Engineer: The target is a bacterial protein annotated as "Transposase and inactivated derivatives", with this sequence: MNIFYLDPDPIRCAIFHGNKHVVKMILEYSQLLCAAHHLCDNVLCDDERAVLYKCTHQNHPCAVWVRGSKSHYDWLYRLFIALCDEYTHRYGKVHLTDQKLRHILLNCPISTDTPFIAPPQVMPDEYQGDDTVDAYRTYYRCGKADILAYTNRPTPDWL

The starting minibinder is: MSDELLELRIEELEEDEGNPEAFKDEAYMLLEDSGFSNEEIKKILKENKTAEEIKIFVKKYRKQ

Analyst: All the structures and binding changes we discuss are computed predictions, and none has been confirmed by measurement.

Engineer: The first step is Asn38Thr, in the binder's third helix. Does it weaken or strengthen predicted binding?

Analyst: Neither; the prediction holds about steady. Neither asparagine nor threonine keeps a lasting contact with the target here, so swapping one small polar side chain for another probably has little to act on. The starting design remains the current lead.

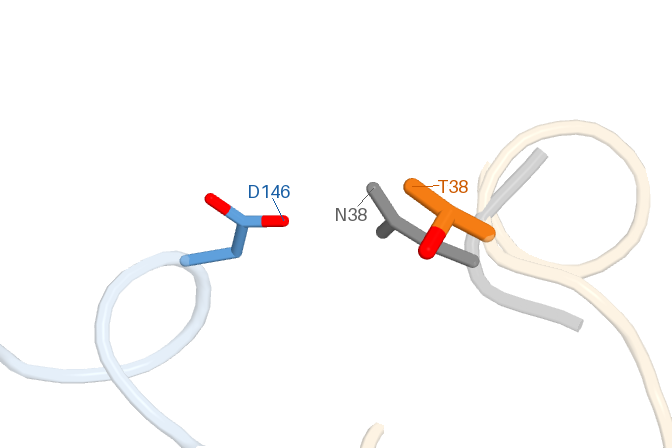
Asn38Thr near the target's Asp146, with the old side chain in gray, the new one in orange and the target in blue. Only one of the repeated predictions is pictured each time, with dashes for its possible hydrogen bonds; some don't hold up in repeat predictions, and the text doesn't count them.

Engineer: I'm tempted to drop Met29Leu, in the second helix, from the panel. Would that mean missing a better binder?

Analyst: No, drop it; predicted binding declines. The binder's Met29 rests against the target's Lys20 and Lys24, whose long hydrocarbon stems can serve as a nonpolar surface. With leucine, the binder has no reliable placement on the target, so its contacts can't be read. My inference is that slender, flexible methionine fits between these lysines better than a shorter, branched side chain. Met29 stays.

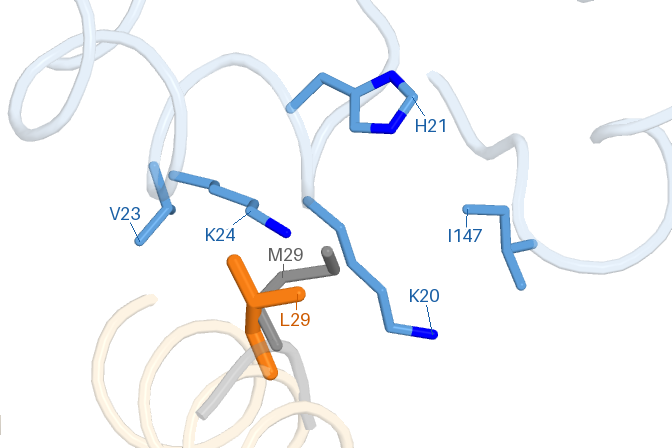
Met29Leu with the target's Lys20, Val23 and Lys24.

Engineer: Evaluate Asp33Ser, further along that helix: better binder, worse binder, or equivalent?

Analyst: A far better binder, by prediction. The aspartate makes a salt bridge with the target's Lys24, but it also sits close to the negative charge of the target's Glu28. Serine keeps no steady contact with either. Meanwhile the binder's Arg9 gains a salt bridge to that same Glu28 and packs against Lys24, and its Met29 reaches the target's Val23. Relieving the repulsion and letting these neighbors settle seems to be worth more than the lost bridge. This becomes the current lead.

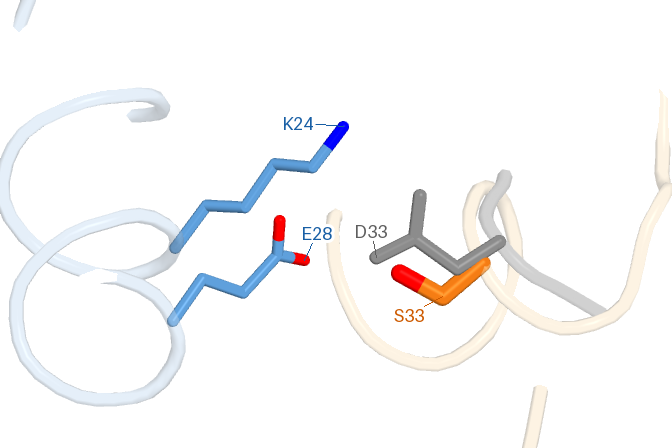
Asp33Ser with the target's Lys24 and Glu28.

Engineer: Tell me whether Glu15His, in the first helix, affects how the binder binds the target.

Analyst: It seems to: predicted binding improves. Glutamate packs against the target's Leu96, while histidine lies against both Leu96 and Lys93. A flat, mostly uncharged ring plausibly covers the leucine and the lysine's stem better than a carboxylate, which prefers water. His15 joins Ser33 in the current lead.

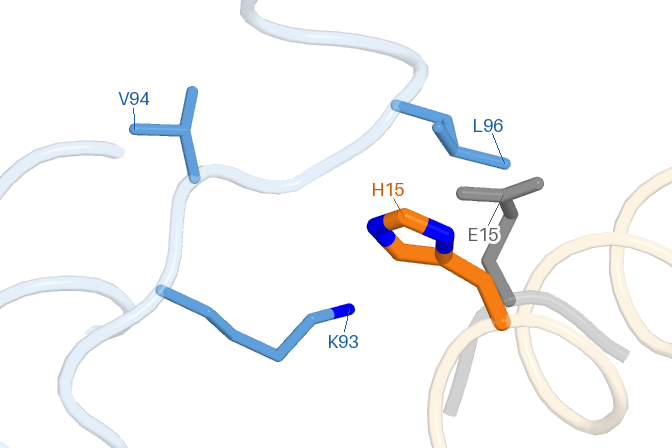
Glu15His with the target's Lys93, Val94 and Leu96.

Engineer: What is the expected binding outcome of Glu4Asp/Leu6Asp/Glu12Ile, all in the first helix?

Analyst: Probably greatly diminished binding. The binder's Glu4 packs against the target's Tyr53 and Lys54 and hydrogen-bonds to the Lys54 backbone; the shorter aspartate holds none of this. Position 6 has no steady contact before or after, though aspartate tends to destabilize helices.

The binder's Glu12 hydrogen-bonds to the target's Tyr87 and Leu96 backbone and forms a salt bridge with Lys93. Isoleucine packs against the target's Leu27, His95 and Leu96, but can make none of those polar links. The binder shifts, and its His15 and Asp16 lose their hold on Lys93. I can't divide the blame among the edits, and none is kept.

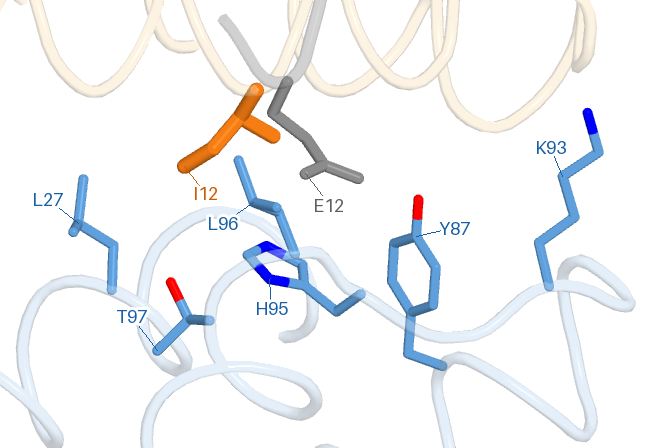
Glu12Ile with the target's Leu27, Tyr87, Lys93, His95 and Leu96.

Engineer: Does Asp25Tyr, in the second helix, weaken or strengthen binding?

Analyst: It weakens it sharply in the prediction. The aspartate forms a salt bridge with the target's Lys20 and a hydrogen bond with Tyr91. Tyrosine gives up both, although it hydrogen-bonds to the target's Asn19 and packs against Asn19, Lys20, Val23 and Tyr91. Contacts rearrange elsewhere too: the binder's Glu12 trades its bonds to the target's Tyr87 and Leu96 backbone for one to His95. Broader packing apparently can't replace a compact acid that serves both a lysine and a tyrosine hydroxyl. Asp25 stays.

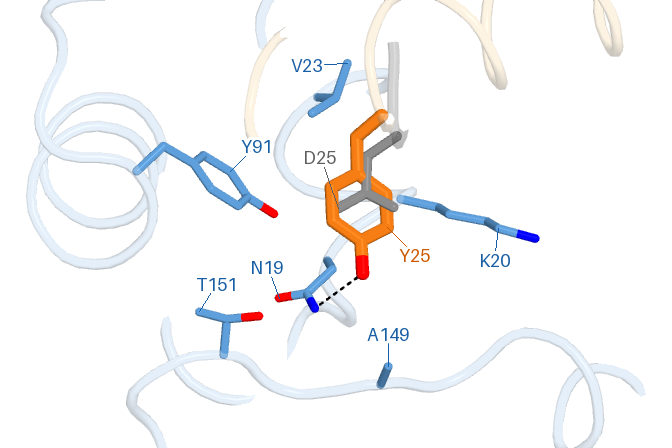
Asp25Tyr with the target's Asn19, Lys20, Val23 and Tyr91.

Engineer: Suppose I leave Ser33Asn off the panel. Would I miss a better binder?

Analyst: No; predicted binding declines. Serine has no steady contact here, and asparagine only grazes the target's Lys24 and Glu28. Further off, the binder's Glu4 loses its packing with the target's Tyr53, and its His15 loses that with Lys93. Asparagine is neutral and about the size of the original aspartate, so serine's advantage may lie in being small as well as uncharged. The current lead keeps Ser33.

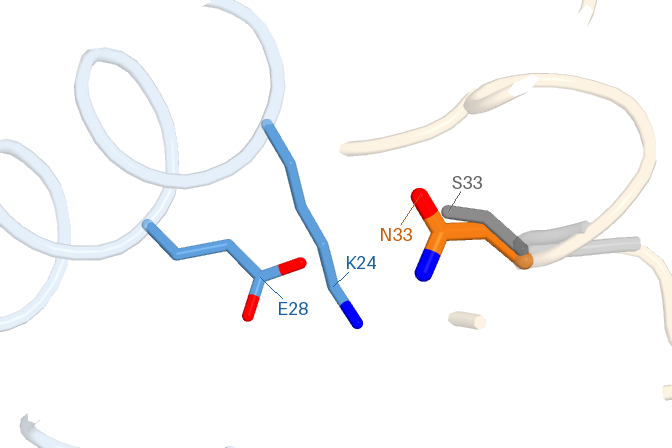
Ser33Asn with the target's Lys24 and Glu28.

Engineer: Evaluate Glu12Gln, in the first helix: better, worse, or equivalent?

Analyst: A better binder, as modelled. Glutamine keeps the hydrogen bonds to the target's Tyr87 and Leu96 backbone, along with the packing against His95 and Leu96. It gives up the salt bridge to Lys93 and adds a hydrogen bond to His95. An amide has the same reach as the acid but can both donate and accept, and it is easier to remove from water, which probably suits this site. Gln12 goes into the current lead.

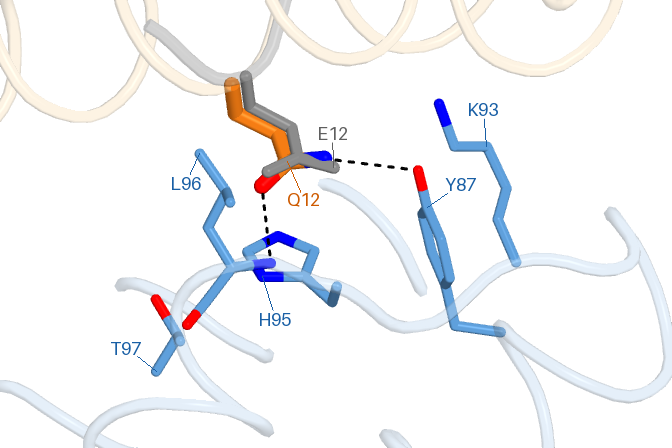
Glu12Gln with the target's Tyr87, Lys93, His95 and Leu96.

Engineer: Tell me whether Asp16Glu/Glu26Lys/Met29Glu, spanning the first two helices, affects binding.

Analyst: It seems to: predicted binding weakens greatly. In the current lead, Asp16 bonds to the target's Tyr87 and Lys93, Glu26 rests against its Val23, and Met29 against its Lys20 and Lys24. The variant has no dependable bound arrangement, so I can't trace new contacts. Lengthening an acid, reversing a charge near a lysine-rich surface and putting a charge in place of methionine could each hurt. All are set aside.

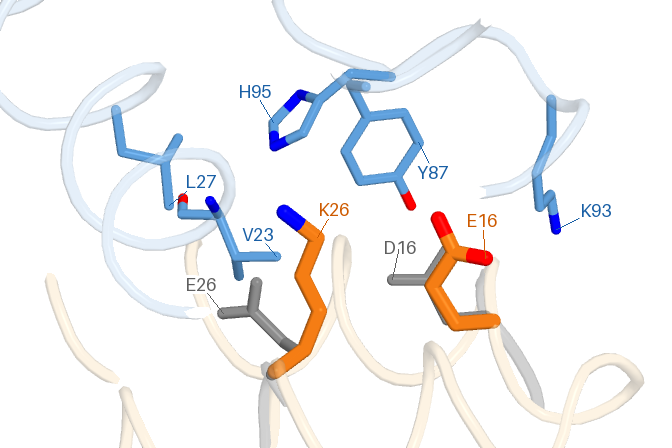
Asp16Glu and Glu26Lys laid onto the earlier design's pose, with the target's Val23, Tyr87 and Lys93.

Engineer: What is the expected outcome of Ser2His/Ala22Asp/Met29Leu?

Analyst: Probably much weaker binding. Ser2, at the binder's N-terminal end, only brushes the target's Gln31, Thr56 and His57. Ala22, in the second helix, sits against the target's Tyr91, and Met29 against its Lys20 and Lys24. Where the variant would dock is uncertain. Met29Leu was already unfavorable alone in the starting design, and a carboxylate against the tyrosine ring may add to the trouble, but that isn't isolated. The current lead is unchanged.

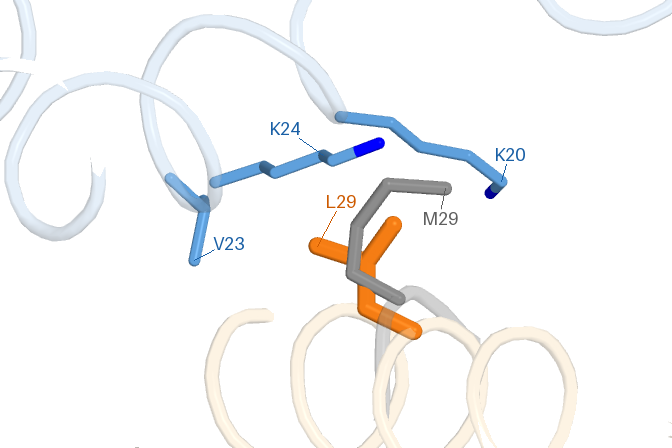
Met29Leu with the target's Lys20, Val23 and Lys24.

Engineer: Does Gln64Asn, at the binder's C-terminus, weaken or strengthen binding?

Analyst: Neither; predicted binding is about level. Both amides lie away from the target, so a slightly shorter side chain would be expected to matter little. The edit isn't carried forward.

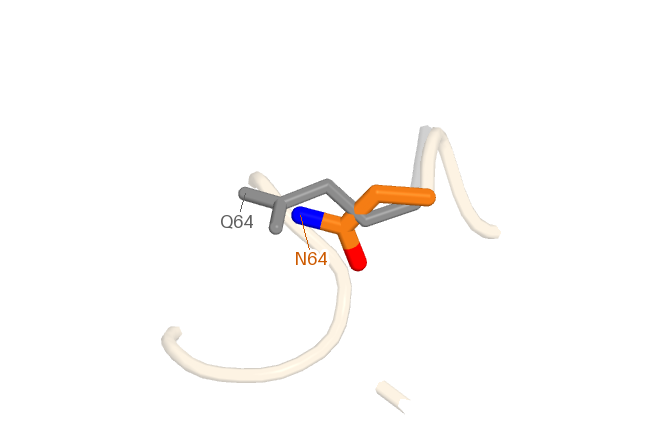
Gln64Asn, with no target residue close enough to be drawn.

Engineer: I'm tempted to skip Glu21Lys, early in the second helix. Would I be passing over a better binder?

Analyst: No, it is predicted to bind about the same. Glutamate and lysine both lean against the target's Tyr91, and neither forms a salt bridge with the target. Since reversing the charge changes so little, the charged tip probably contributes little here. The current lead keeps Glu21.

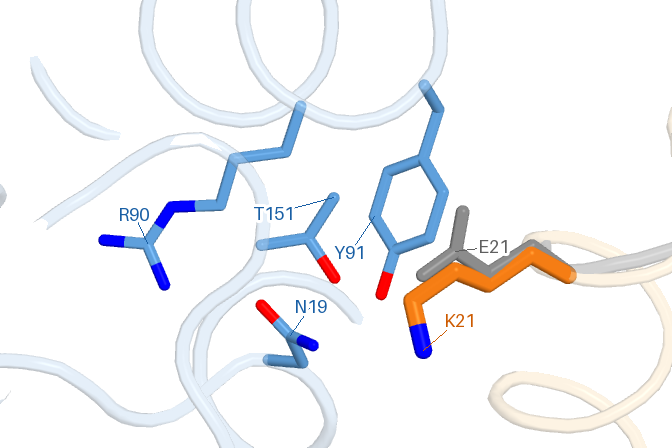
Glu21Lys with the target's Arg90 and Tyr91.

Engineer: Evaluate Arg9Met/Glu21Gly/Glu26Ser, across the first two helices: better, worse, or equivalent?

Analyst: A better binder, by prediction. Methionine preserves the arginine's packing against the target's Lys24 and Leu27, while giving up the salt bridge to Glu28 and a hydrogen bond to the Lys24 backbone. Gly21 and Ser26 have only glancing contact with the target's Tyr91 and Val23, respectively, where the glutamates packed.

Elsewhere, the binder's Leu8 gains packing with the target's Gln31, and its Ser33 gains a hydrogen bond to Lys24. The binder's Asp16 and Glu32 lose their salt bridges to the target's Lys93 and Lys24, and its Gln12 stops packing against Leu96. With so many losses, the contacts don't readily explain the gain. Burying fewer charges may help, but no single edit can take the credit. All three enter the current lead.

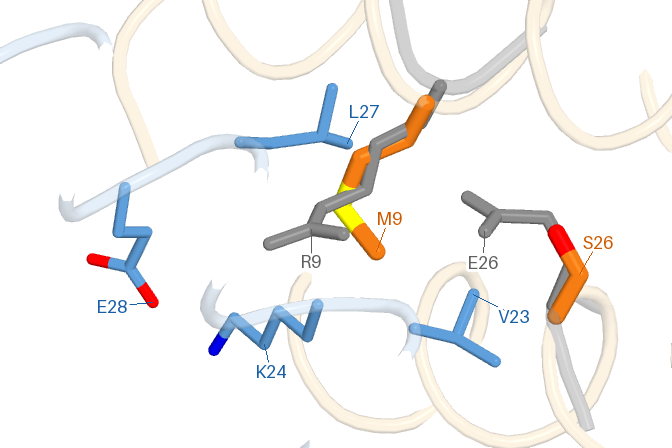
Arg9Met and Glu26Ser with the target's Val23, Lys24, Leu27 and Glu28.

Engineer: Tell me whether Asp16Met, in the first helix, affects binding.

Analyst: It seems to: modelled binding weakens. Aspartate hydrogen-bonds to the target's Tyr87, whereas methionine merely packs against Tyr87 and Lys93. The binder's neighboring His15 also loses its packing and backbone hydrogen bond with Lys93, and its Met9 comes away from the target's Lys24. I infer that a short hydrogen-bond acceptor suits this spot better than a long nonpolar chain. Asp16 stays.

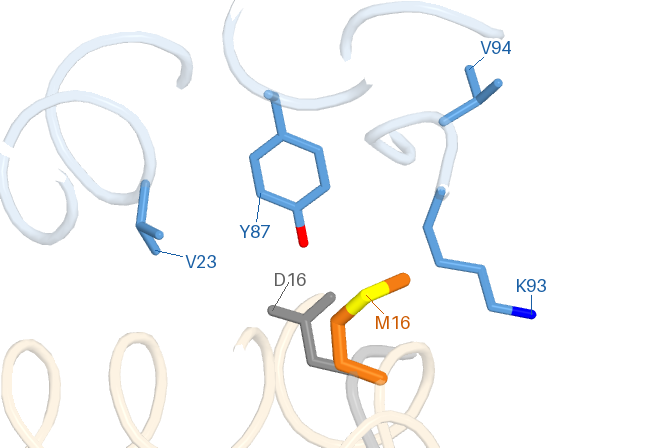
Asp16Met with the target's Tyr87 and Lys93.

Engineer: What binding outcome is expected from Met9Tyr/His15Arg/Met29Trp?

Analyst: Probably a large loss. In the current lead, Met9 lies against the target's Lys24 and Leu27, and Met29 against its Lys20 and Lys24. His15 packs against the target's Lys93 and Leu96, and makes hydrogen bonds with Lys93 and the Val94 backbone. The variant finds no convincing position on the target. Bulky rings may crowd the methionine sites, and arginine may be repelled by Lys93, but these effects can't be separated. None of the edits is kept.

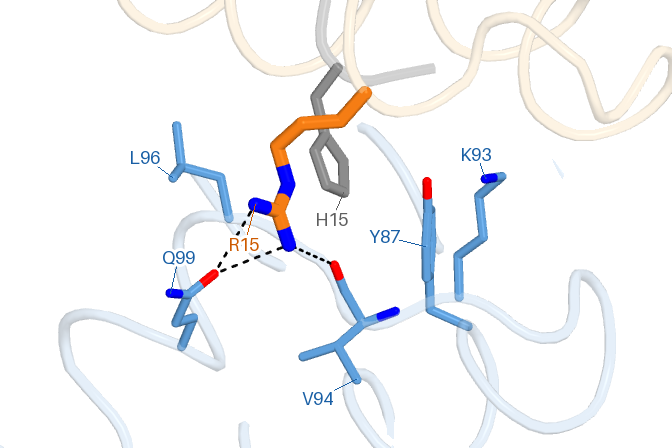
His15Arg with the target's Lys93, Val94 and Leu96.

Engineer: Does His15Asp weaken or strengthen binding?

Analyst: It is predicted to weaken it greatly. Aspartate keeps none of histidine's contacts with the target's Lys93, Val94 and Leu96, despite having the opposite charge to the lysine. The binder shifts, and further up the helix its Leu5 leaves the target's Glu28 and Gln31, while its Leu8 leaves Leu27. Glutamate also did less well than histidine here, which suggests that the ring's reach and packing surface matter more than a negative charge. His15 stays.

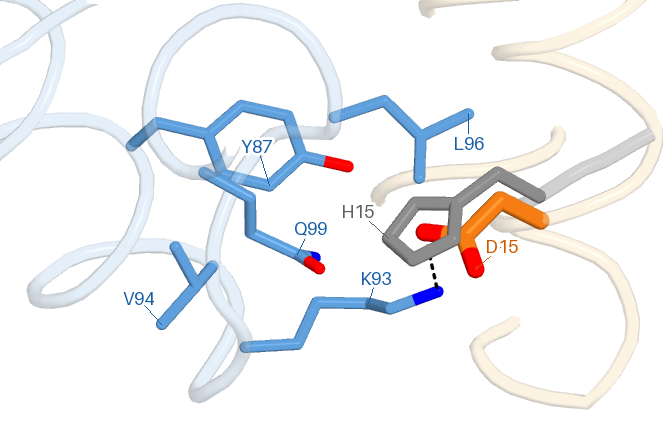
His15Asp with the target's Lys93, Val94 and Leu96.

Engineer: Which design comes out best overall?

Analyst: The one carrying Arg9Met/Glu12Gln/Glu15His/Glu21Gly/Glu26Ser/Asp33Ser. It is predicted to bind far better than the starting design, with a confidently modelled interface. Its sequence is: MSDELLELMIEQLEHDEGNPGAFKDSAYMLLESSGFSNEEIKKILKENKTAEEIKIFVKKYRKQ

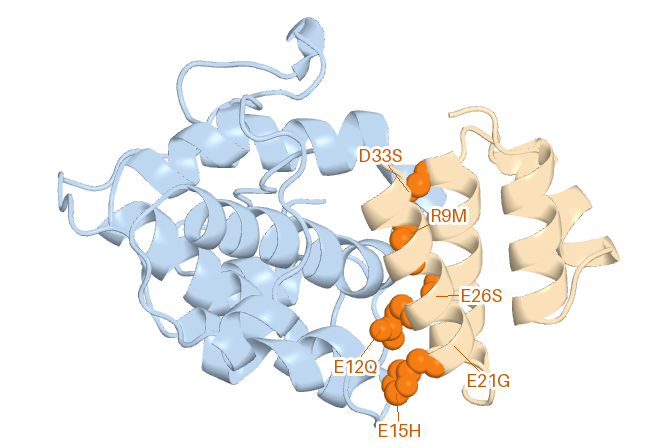
The whole final complex, with the target in pale blue, the binder in pale orange and the side chains that differ from the start as orange spheres.

Engineer: So what does this target want from a binder?

Analyst: The predictions favor an interface carried by the first two helices. On the first, Leu5, Leu8 and Met9 supply nonpolar packing around the target's Leu27, while Glu4 holds the target's Lys54 and Glu11 pairs with its Lys100. Along the target's stretch from Tyr87 to Leu96, the favored side chains are an amide at binder position 12, a histidine ring at 15 and a short acid at 16.

On the second helix, they favor aspartate at 25 for the target's Lys20 and Tyr91, flexible methionine at 29 against its Lys20 and Lys24, and a small neutral serine at 33. The binder's Ala22 rests on the target's Tyr91, and its Tyr28 on Lys20 and Ile147. Positions 21, 38 and 64 appear tolerant of the substitutions tried.

The predictions argue against an acid at 15 or 33, leucine at 29, and trading the polar links at 16 or 25 for bulkier packing. Salt bridges deserve individual judgment: the one from Asp25 appears worth keeping, while those from positions 9, 12 and 33 are given up as predicted binding improves.